Target, a transcriptional regulator from Alphaproteobacteria: MLSGIQIKMARSALDWSLKDLADACGLSEKTIRRLESERMIQSTTVKTLTLVKSTLEAAGIEFLGTPDDRPGIRIGRPSSKCE

Starting antibody Fv: VH: EVQLVQSGPELKKPGASVKVSCKASGYTFTSYNMNWVRQAPGQGLEWMGWISTVTGRPTYADDFKGRFVFSLDTSVSTAYLQISSLKAEDTAVYYCERGGTGENWGQGTLVTVSS VL: DIQVTQSPSSLSASVGDRVTITCITSTDNPLRFNWYQQKPGKVPKLLISGASTLQPGVPSRFSGSGSGTDFTLTISSLQPEDVATYYCLQGYGIRATFGQGTKVEIK

Structure prediction before any mutation:
Amino acid sequence: MLSGIQIKMARSALDWSLKDLADACGLSEKTIRRLESERMIQSTTVKTLTLVKSTLEAAGIEFLGTPDDRPGIRIGRPSSKCE
Amino acid sequence: EVQLVQSGPELKKPGASVKVSCKASGYTFTSYNMNWVRQAPGQGLEWMGWISTVTGRPTYADDFKGRFVFSLDTSVSTAYLQISSLKAEDTAVYYCERGGTGENWGQGTLVTVSS
Amino acid sequence: DIQVTQSPSSLSASVGDRVTITCITSTDNPLRFNWYQQKPGKVPKLLISGASTLQPGVPSRFSGSGSGTDFTLTISSLQPEDVATYYCLQGYGIRATFGQGTKVEIK
Repeated sequence: MLSGIQIKMARSALDWSLKDLADACGLSEKTIRRLESERMIQSTTVKTLTLVKSTLEAAGIEFLGTPDDRPGIRIGRPSSKCE
Repeated sequence: EVQLVQSGPELKKPGASVKVSCKASGYTFTSYNMNWVRQAPGQGLEWMGWISTVTGRPTYADDFKGRFVFSLDTSVSTAYLQISSLKAEDTAVYYCERGGTGENWGQGTLVTVSS
Repeated sequence: DIQVTQSPSSLSASVGDRVTITCITSTDNPLRFNWYQQKPGKVPKLLISGASTLQPGVPSRFSGSGSGTDFTLTISSLQPEDVATYYCLQGYGIRATFGQGTKVEIK
């Protein structure tokens, strides 16, 4: 589960605009803006959250913590691993 | 180990089409995007764009919007580059490169377009 | 798309010389900036990621730095095996652009 701030952190680390993330995901900017405003993203379908999360991970972001426990990111993912 | 194995060299006439494949192994295909890079003979590297292995949506650099199409077949962990209406200036080596850190490259596919 | 200006386009230096290659970008994003080495007939090899992070197995004579929009690859003591063409790559948004390349030769 992610918080909106974690999405915003990830997008900022990549230097992606709202439009960039929306285009990468095939979603609207309105959808991305709504997700980023939520402290705990539960109001969207699992599909939409999974899509945004996976898109940012495939671009090199690792998500850390949870909305209630030190929500954060790490820039970069381990190379050569399937986990 | 991570491997990207591309299809063999192609010799085509102007106006034809070509489809280059890039088969991935040694990792979860949908966890990393796929980049495409062109290198014309004696020239530098050109970043062509990428395709999301999560959504299948492509992003193209400005010079590659049009005749260049990225696609996927996730059932066989393969990315494709298709070039239509081939021109002589499309003669180049085409590389696939696994997104993320930029360290995993295919061996390249030479496409030669000649009358 | 942005322009990335790499200089020089070629250089010739002696073994042991300090070599400096520069890329000037239109964006200050070192986390999305890489250096690649391509030896003749070979695929490109990532040397440095994030402007300054040396990849495993890359000799310590290679180093990278960035200041604003100016990024530099330095070879502290050129060796014969360093004959190659070097490219920078700048990511920006969901896109990226290579520099034109710098061909490095001995002598």

The site spans the target's L14–G26 stretch, the helix bearing S54 and A58, and the loop around R77. Binder residues carry H: or L: for heavy or light chain, and target residues have no prefix. Numbering is sequential along each chain. All structures and binding outcomes here are computed, not measured. Each candidate is compared with its parent, the best design so far.

Candidate 1 makes L:L31W and L:R32E in CDR-L1. The leucine grazes A13 and I75, and the arginine hydrogen-bonds to the L14 backbone. On this prediction, the pair would make binding far weaker. No reliable pose emerges. Glutamate cannot donate that bond and may repel D15, though tryptophan's bulk could also contribute.

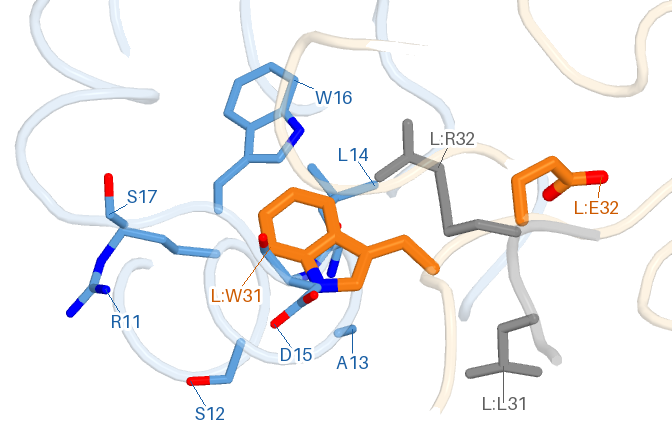
L:L31W and L:R32E overlaid on the parent's pose near R11–S17, with old side chains gray, new ones orange and target residues blue. Each close-up shows one of several predicted models, with close polar atoms joined by dashes; some don't hold up in repeat predictions, and the text doesn't count them.

Candidate 2 makes H:Y27W and H:N33R in CDR-H1. H:Y27 has no stable contact, while H:N33 rests against A58 and hydrogen-bonds to its backbone. Predicted engagement falls sharply. The binder cannot be placed confidently, perhaps because arginine is too long to fit beside A58.

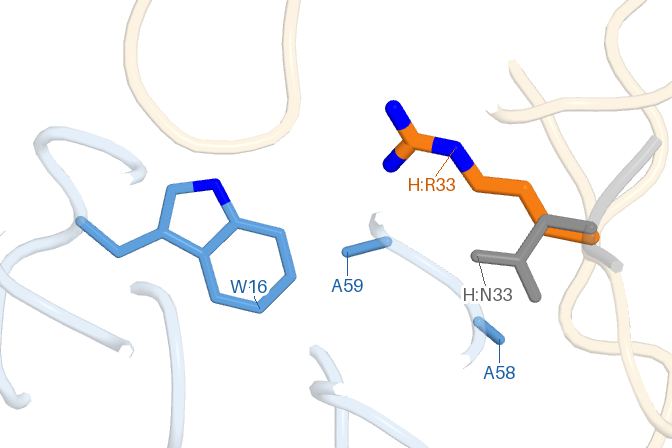
H:N33R overlaid on the parent's pose near W16, A58 and A59.

Candidate 3 makes L:A51G in CDR-L2 and L:Y92R in CDR-L3, where neither residue consistently touches the target. Modelled binding improves, and this becomes the parent. L:G51 stays out of contact, L:R92 brushes D15, and H:Y32 loses its hydrogen bond to the P78 backbone. Attraction to acidic D15 is a plausible cause, but the edits are not separated.

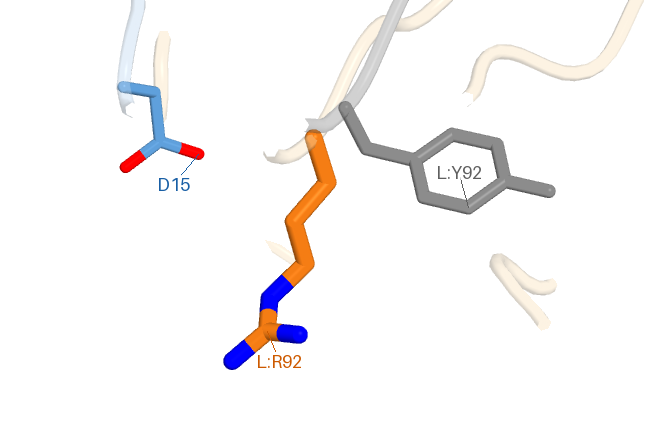
L:Y92R beside D15.

Candidate 4 makes H:N33A, H:R57K and L:R92Y. H:N33 bonds to A58, L:R92 grazes D15, and H:R57 in CDR-H2 hydrogen-bonds to the D23 backbone while lying against G26. If tested, it is expected to come out far behind the parent. Its pose is unresolved. Losing the asparagine's side-chain bond may matter, alongside the other two changes.

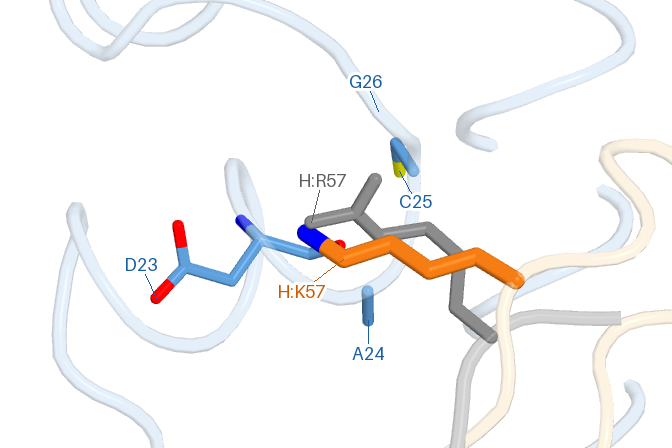
H:R57K beside D23–G26.

Candidate 5 makes H:R57Y and L:L31A, replacing the arginine at D23 and G26 and a leucine now resting on I75. These edits are predicted to weaken binding. H:Y57 meets D23 without the hydrogen bond, L:A31 loses contact, and L:R32 stops packing against L14. A new bond from the L:G93 backbone to D15 apparently does not compensate.

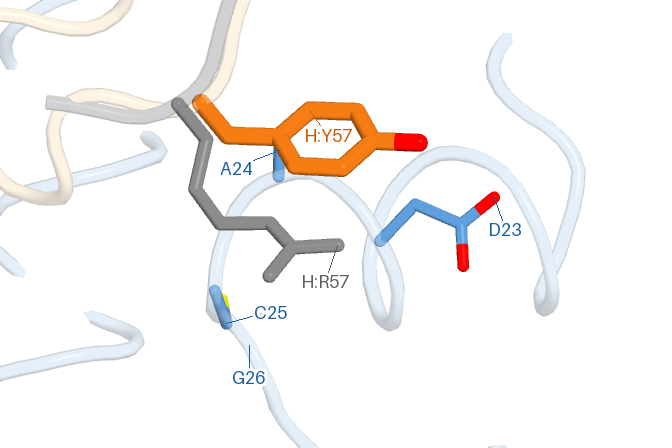
H:R57Y beside D23–G26.

Candidate 6 makes H:T30I and H:Y32M in CDR-H1. The threonine skims A58, and the tyrosine leans on R77. Computed engagement is comparable to that of the parent, which stays. Both new residues only graze A58, and H:E103 loses its hydrogen bond to S79. That bond and the tyrosine's packing seem dispensable here.

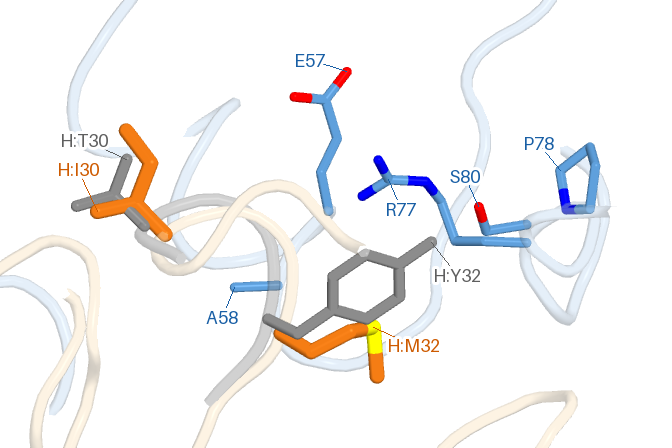
H:T30I and H:Y32M near A58, R77 and P78.

Candidate 7 makes H:R57Y, H:G100F and L:N29S. H:R57 holds D23 and G26, H:G100 in CDR-H3 skims A58–G60, and L:N29 in CDR-L1 sits against D15. Predicted binding improves, and all three edits carry forward. The pose shifts, with H:F100 covering G60 and G76, H:Y57 against D23 and A24, and L:S29 out of contact. H:T55 reaches L51 and L:R92 forms a salt bridge with D15, while L:R32 releases L14 and H:E103 loses its S79 bond. Glycines leave backbone exposed, which probably suits a flat ring.

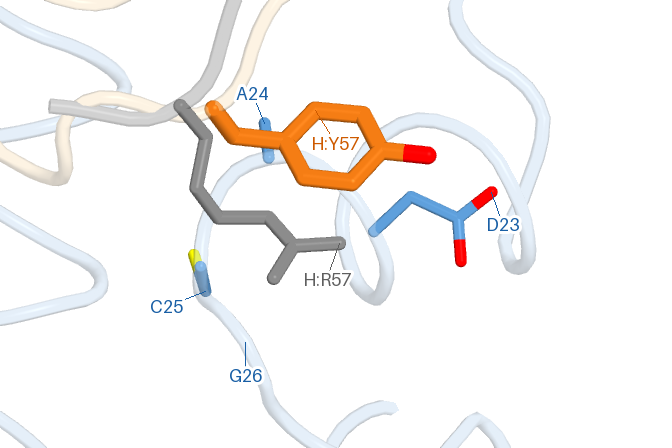
H:R57Y with D23, A24, C25 and G26.

Candidate 8 makes H:N33E and L:G93D. The asparagine contacts A58, and the CDR-L3 glycine lightly touches L14–W16. In a test, it is expected to trail the parent badly. No dependable pose is found. The added acids may clash or be repelled, particularly near D15 and D20.

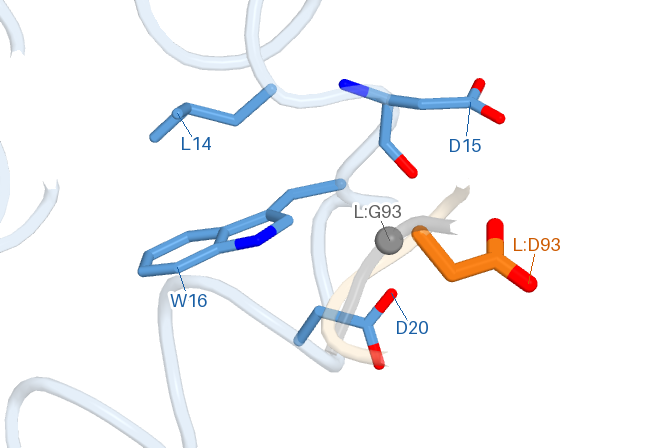
L:G93D near L14–W16 and D20.

Candidate 9 makes the reversions H:Y57R and H:F100G, removing one ring from D23 and A24 and another from G60 and G76. On this prediction, binding would be weaker. H:R57 regains its earlier contacts and H:G100 merely skims A58–G60. L:S29 bonds to D15 and L:R32 to L14, but the L:R92 salt bridge and an H:T55 bond to the A24 backbone disappear. The rings therefore appear useful together, with their individual shares unknown.

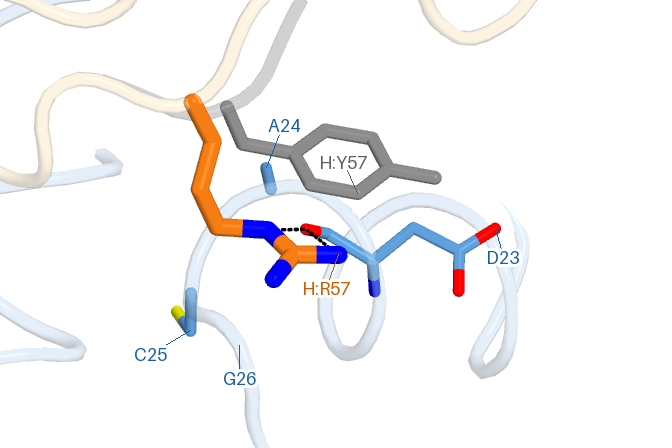
H:Y57R beside D23–G26.

Candidate 10 makes H:Y32R and L:G93Y, replacing the tyrosine against R77 and the glycine beside L14–W16. Modelled engagement is greatly reduced. No pose is trustworthy. A ring at L:93 may crowd the target loop, and the new arginine may repel R77.

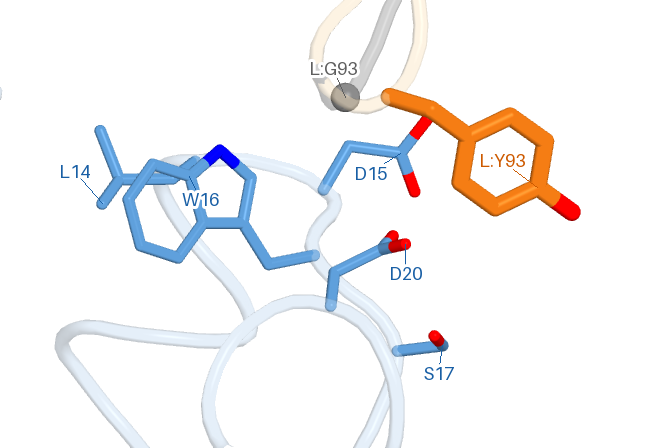
L:G93Y overlaid on the parent's pose near L14–S17 and D20.

Candidate 11 makes L:R92Y and L:G93K, changing the salt-bridge partner of D15 and the same glycine. Computed binding is severely impaired. Again the complex is unresolved. The lost arginine may contribute, but acidic, aromatic and basic replacements of L:G93 all accompany large losses, suggesting a lack of room.

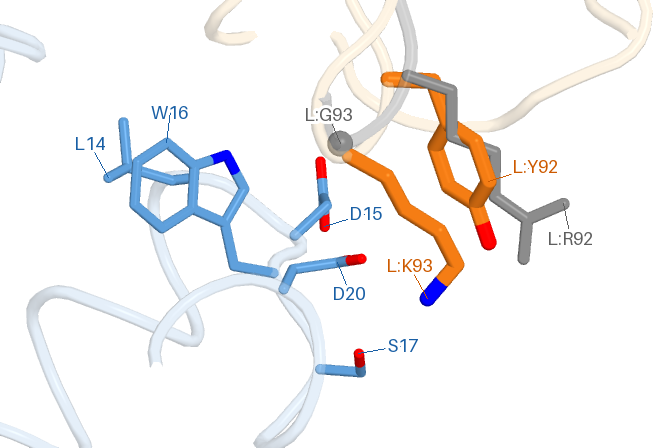
L:R92Y and L:G93K near L14–S17 and D20.

Candidate 12 makes H:T101S in CDR-H3 and L:G91S in CDR-L3. The threonine just reaches C82, and the glycine has no lasting contact. If tested, it is predicted to come out ahead, so it becomes the parent. Neither serine steadily touches the target, and the contacts do not explain the gain.

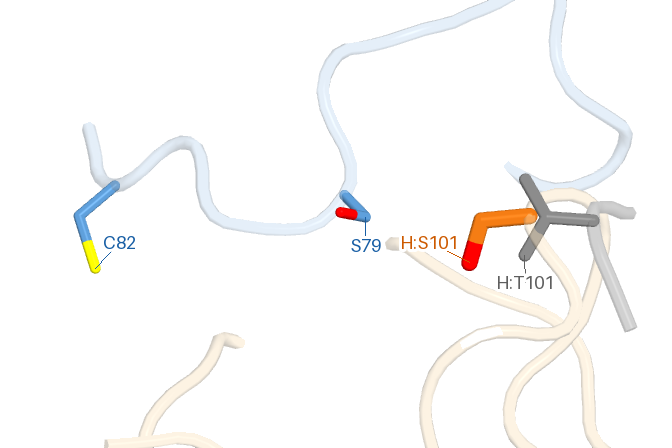
H:T101S near S79 and C82.

Candidate 13 makes H:S31G, H:F100W and L:R92K. H:S31 bonds to R77 through its own backbone, H:F100 covers G60 and G76, and L:R92 pairs with D15. The edits are predicted to make binding much weaker. All three positions keep those contacts, and L:G93 gains a backbone bond with D15. However, H:N33 loses its hydrogen bonds to A58, and H:Y57 leaves A24. The larger tryptophan may push neighbouring loops out of place, though it is not tested alone.

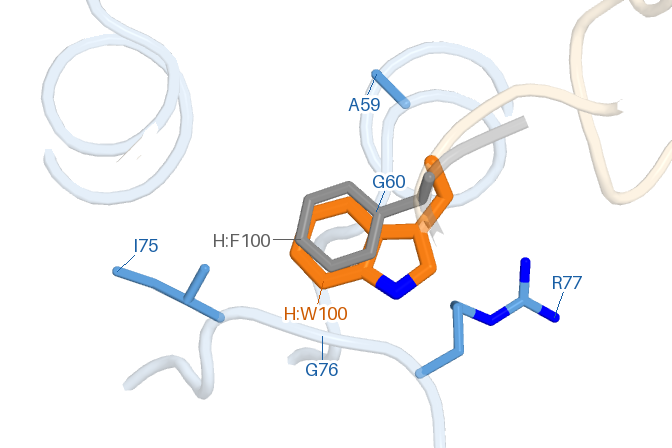
H:F100W near A59, G60 and I75–R77.

Candidate 14 makes L:I94K and L:A96Y in CDR-L3. The isoleucine lies against W16 and D20, while the alanine has no stable contact. Predicted engagement drops. L:K94 keeps both contacts and adds a salt bridge to D20, and L:Y96 stays off the target. The bridge may not repay the loss of a branched hydrophobic group at W16, or the tyrosine may disturb the loop.

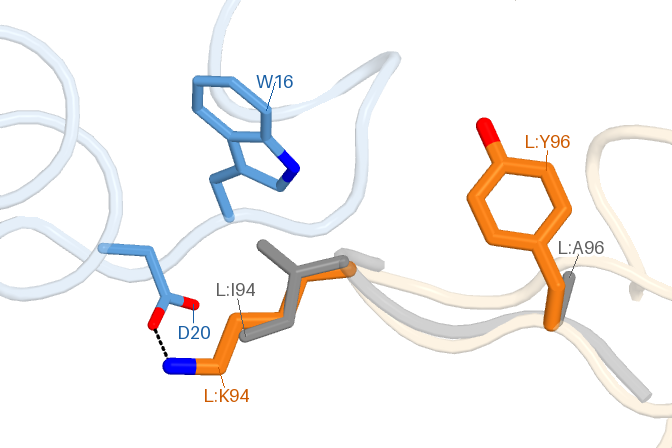
L:I94K and L:A96Y with W16 and D20.

Candidate 15 makes H:Y32Q, H:T55R and H:F100M. H:Y32 grazes A58 and R77–S79, and H:F100 covers G60 and G76. H:T55 in CDR-H2 bonds to the A24 backbone and nestles against C25 and L51. Modelled binding is impaired. H:Q32 brushes A58 and R77, H:R55 keeps the packing without the bond, and H:M100 only skims A59 and G60. The missing bond and ring are both plausible causes.

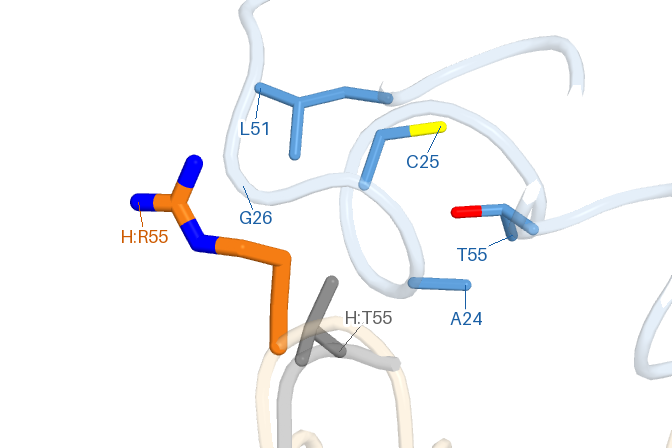
H:T55R near A24–G26 and L51.

The best design is candidate 12, predicted to bind far better than the start. It carries H:R57Y, H:G100F, H:T101S, L:N29S, L:A51G, L:G91S and L:Y92R.

Final sequence: VH: EVQLVQSGPELKKPGASVKVSCKASGYTFTSYNMNWVRQAPGQGLEWMGWISTVTGYPTYADDFKGRFVFSLDTSVSTAYLQISSLKAEDTAVYYCERGFSGENWGQGTLVTVSS VL: DIQVTQSPSSLSASVGDRVTITCITSTDSPLRFNWYQQKPGKVPKLLISGGSTLQPGVPSRFSGSGSGTDFTLTISSLQPEDVATYYCLQSRGIRATFGQGTKVEIK

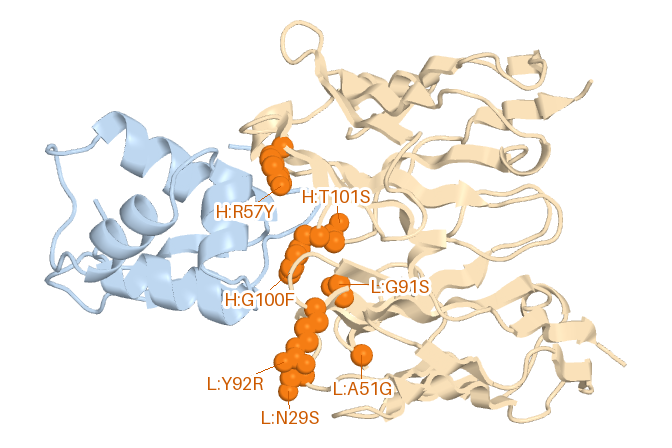
The final complex, with the target pale blue, the binder pale orange and side chains that differ from the start as orange spheres.

On the heavy chain, the predictions favor phenylalanine at H:100 over G60 and G76, together with tyrosine at H:57 against D23 and A24. They also favor compact polar residues that bond to target backbone: H:N33 at A58 and H:T55 at A24. H:W50 on W16, H:V54 on S54 and the H:S31 backbone at R77 complete this side. On the light chain they favor arginine at L:92 for D15, glycine at L:93, and hydrophobic side chains at L:31 and L:94 for L14 and W16.

They argue against replacing H:N33 or L:G93, or exchanging H:F100 for something bulkier or more flexible, although all of this evidence comes from combined edits. An extra salt bridge or hydrogen bond does not by itself ensure better predicted binding.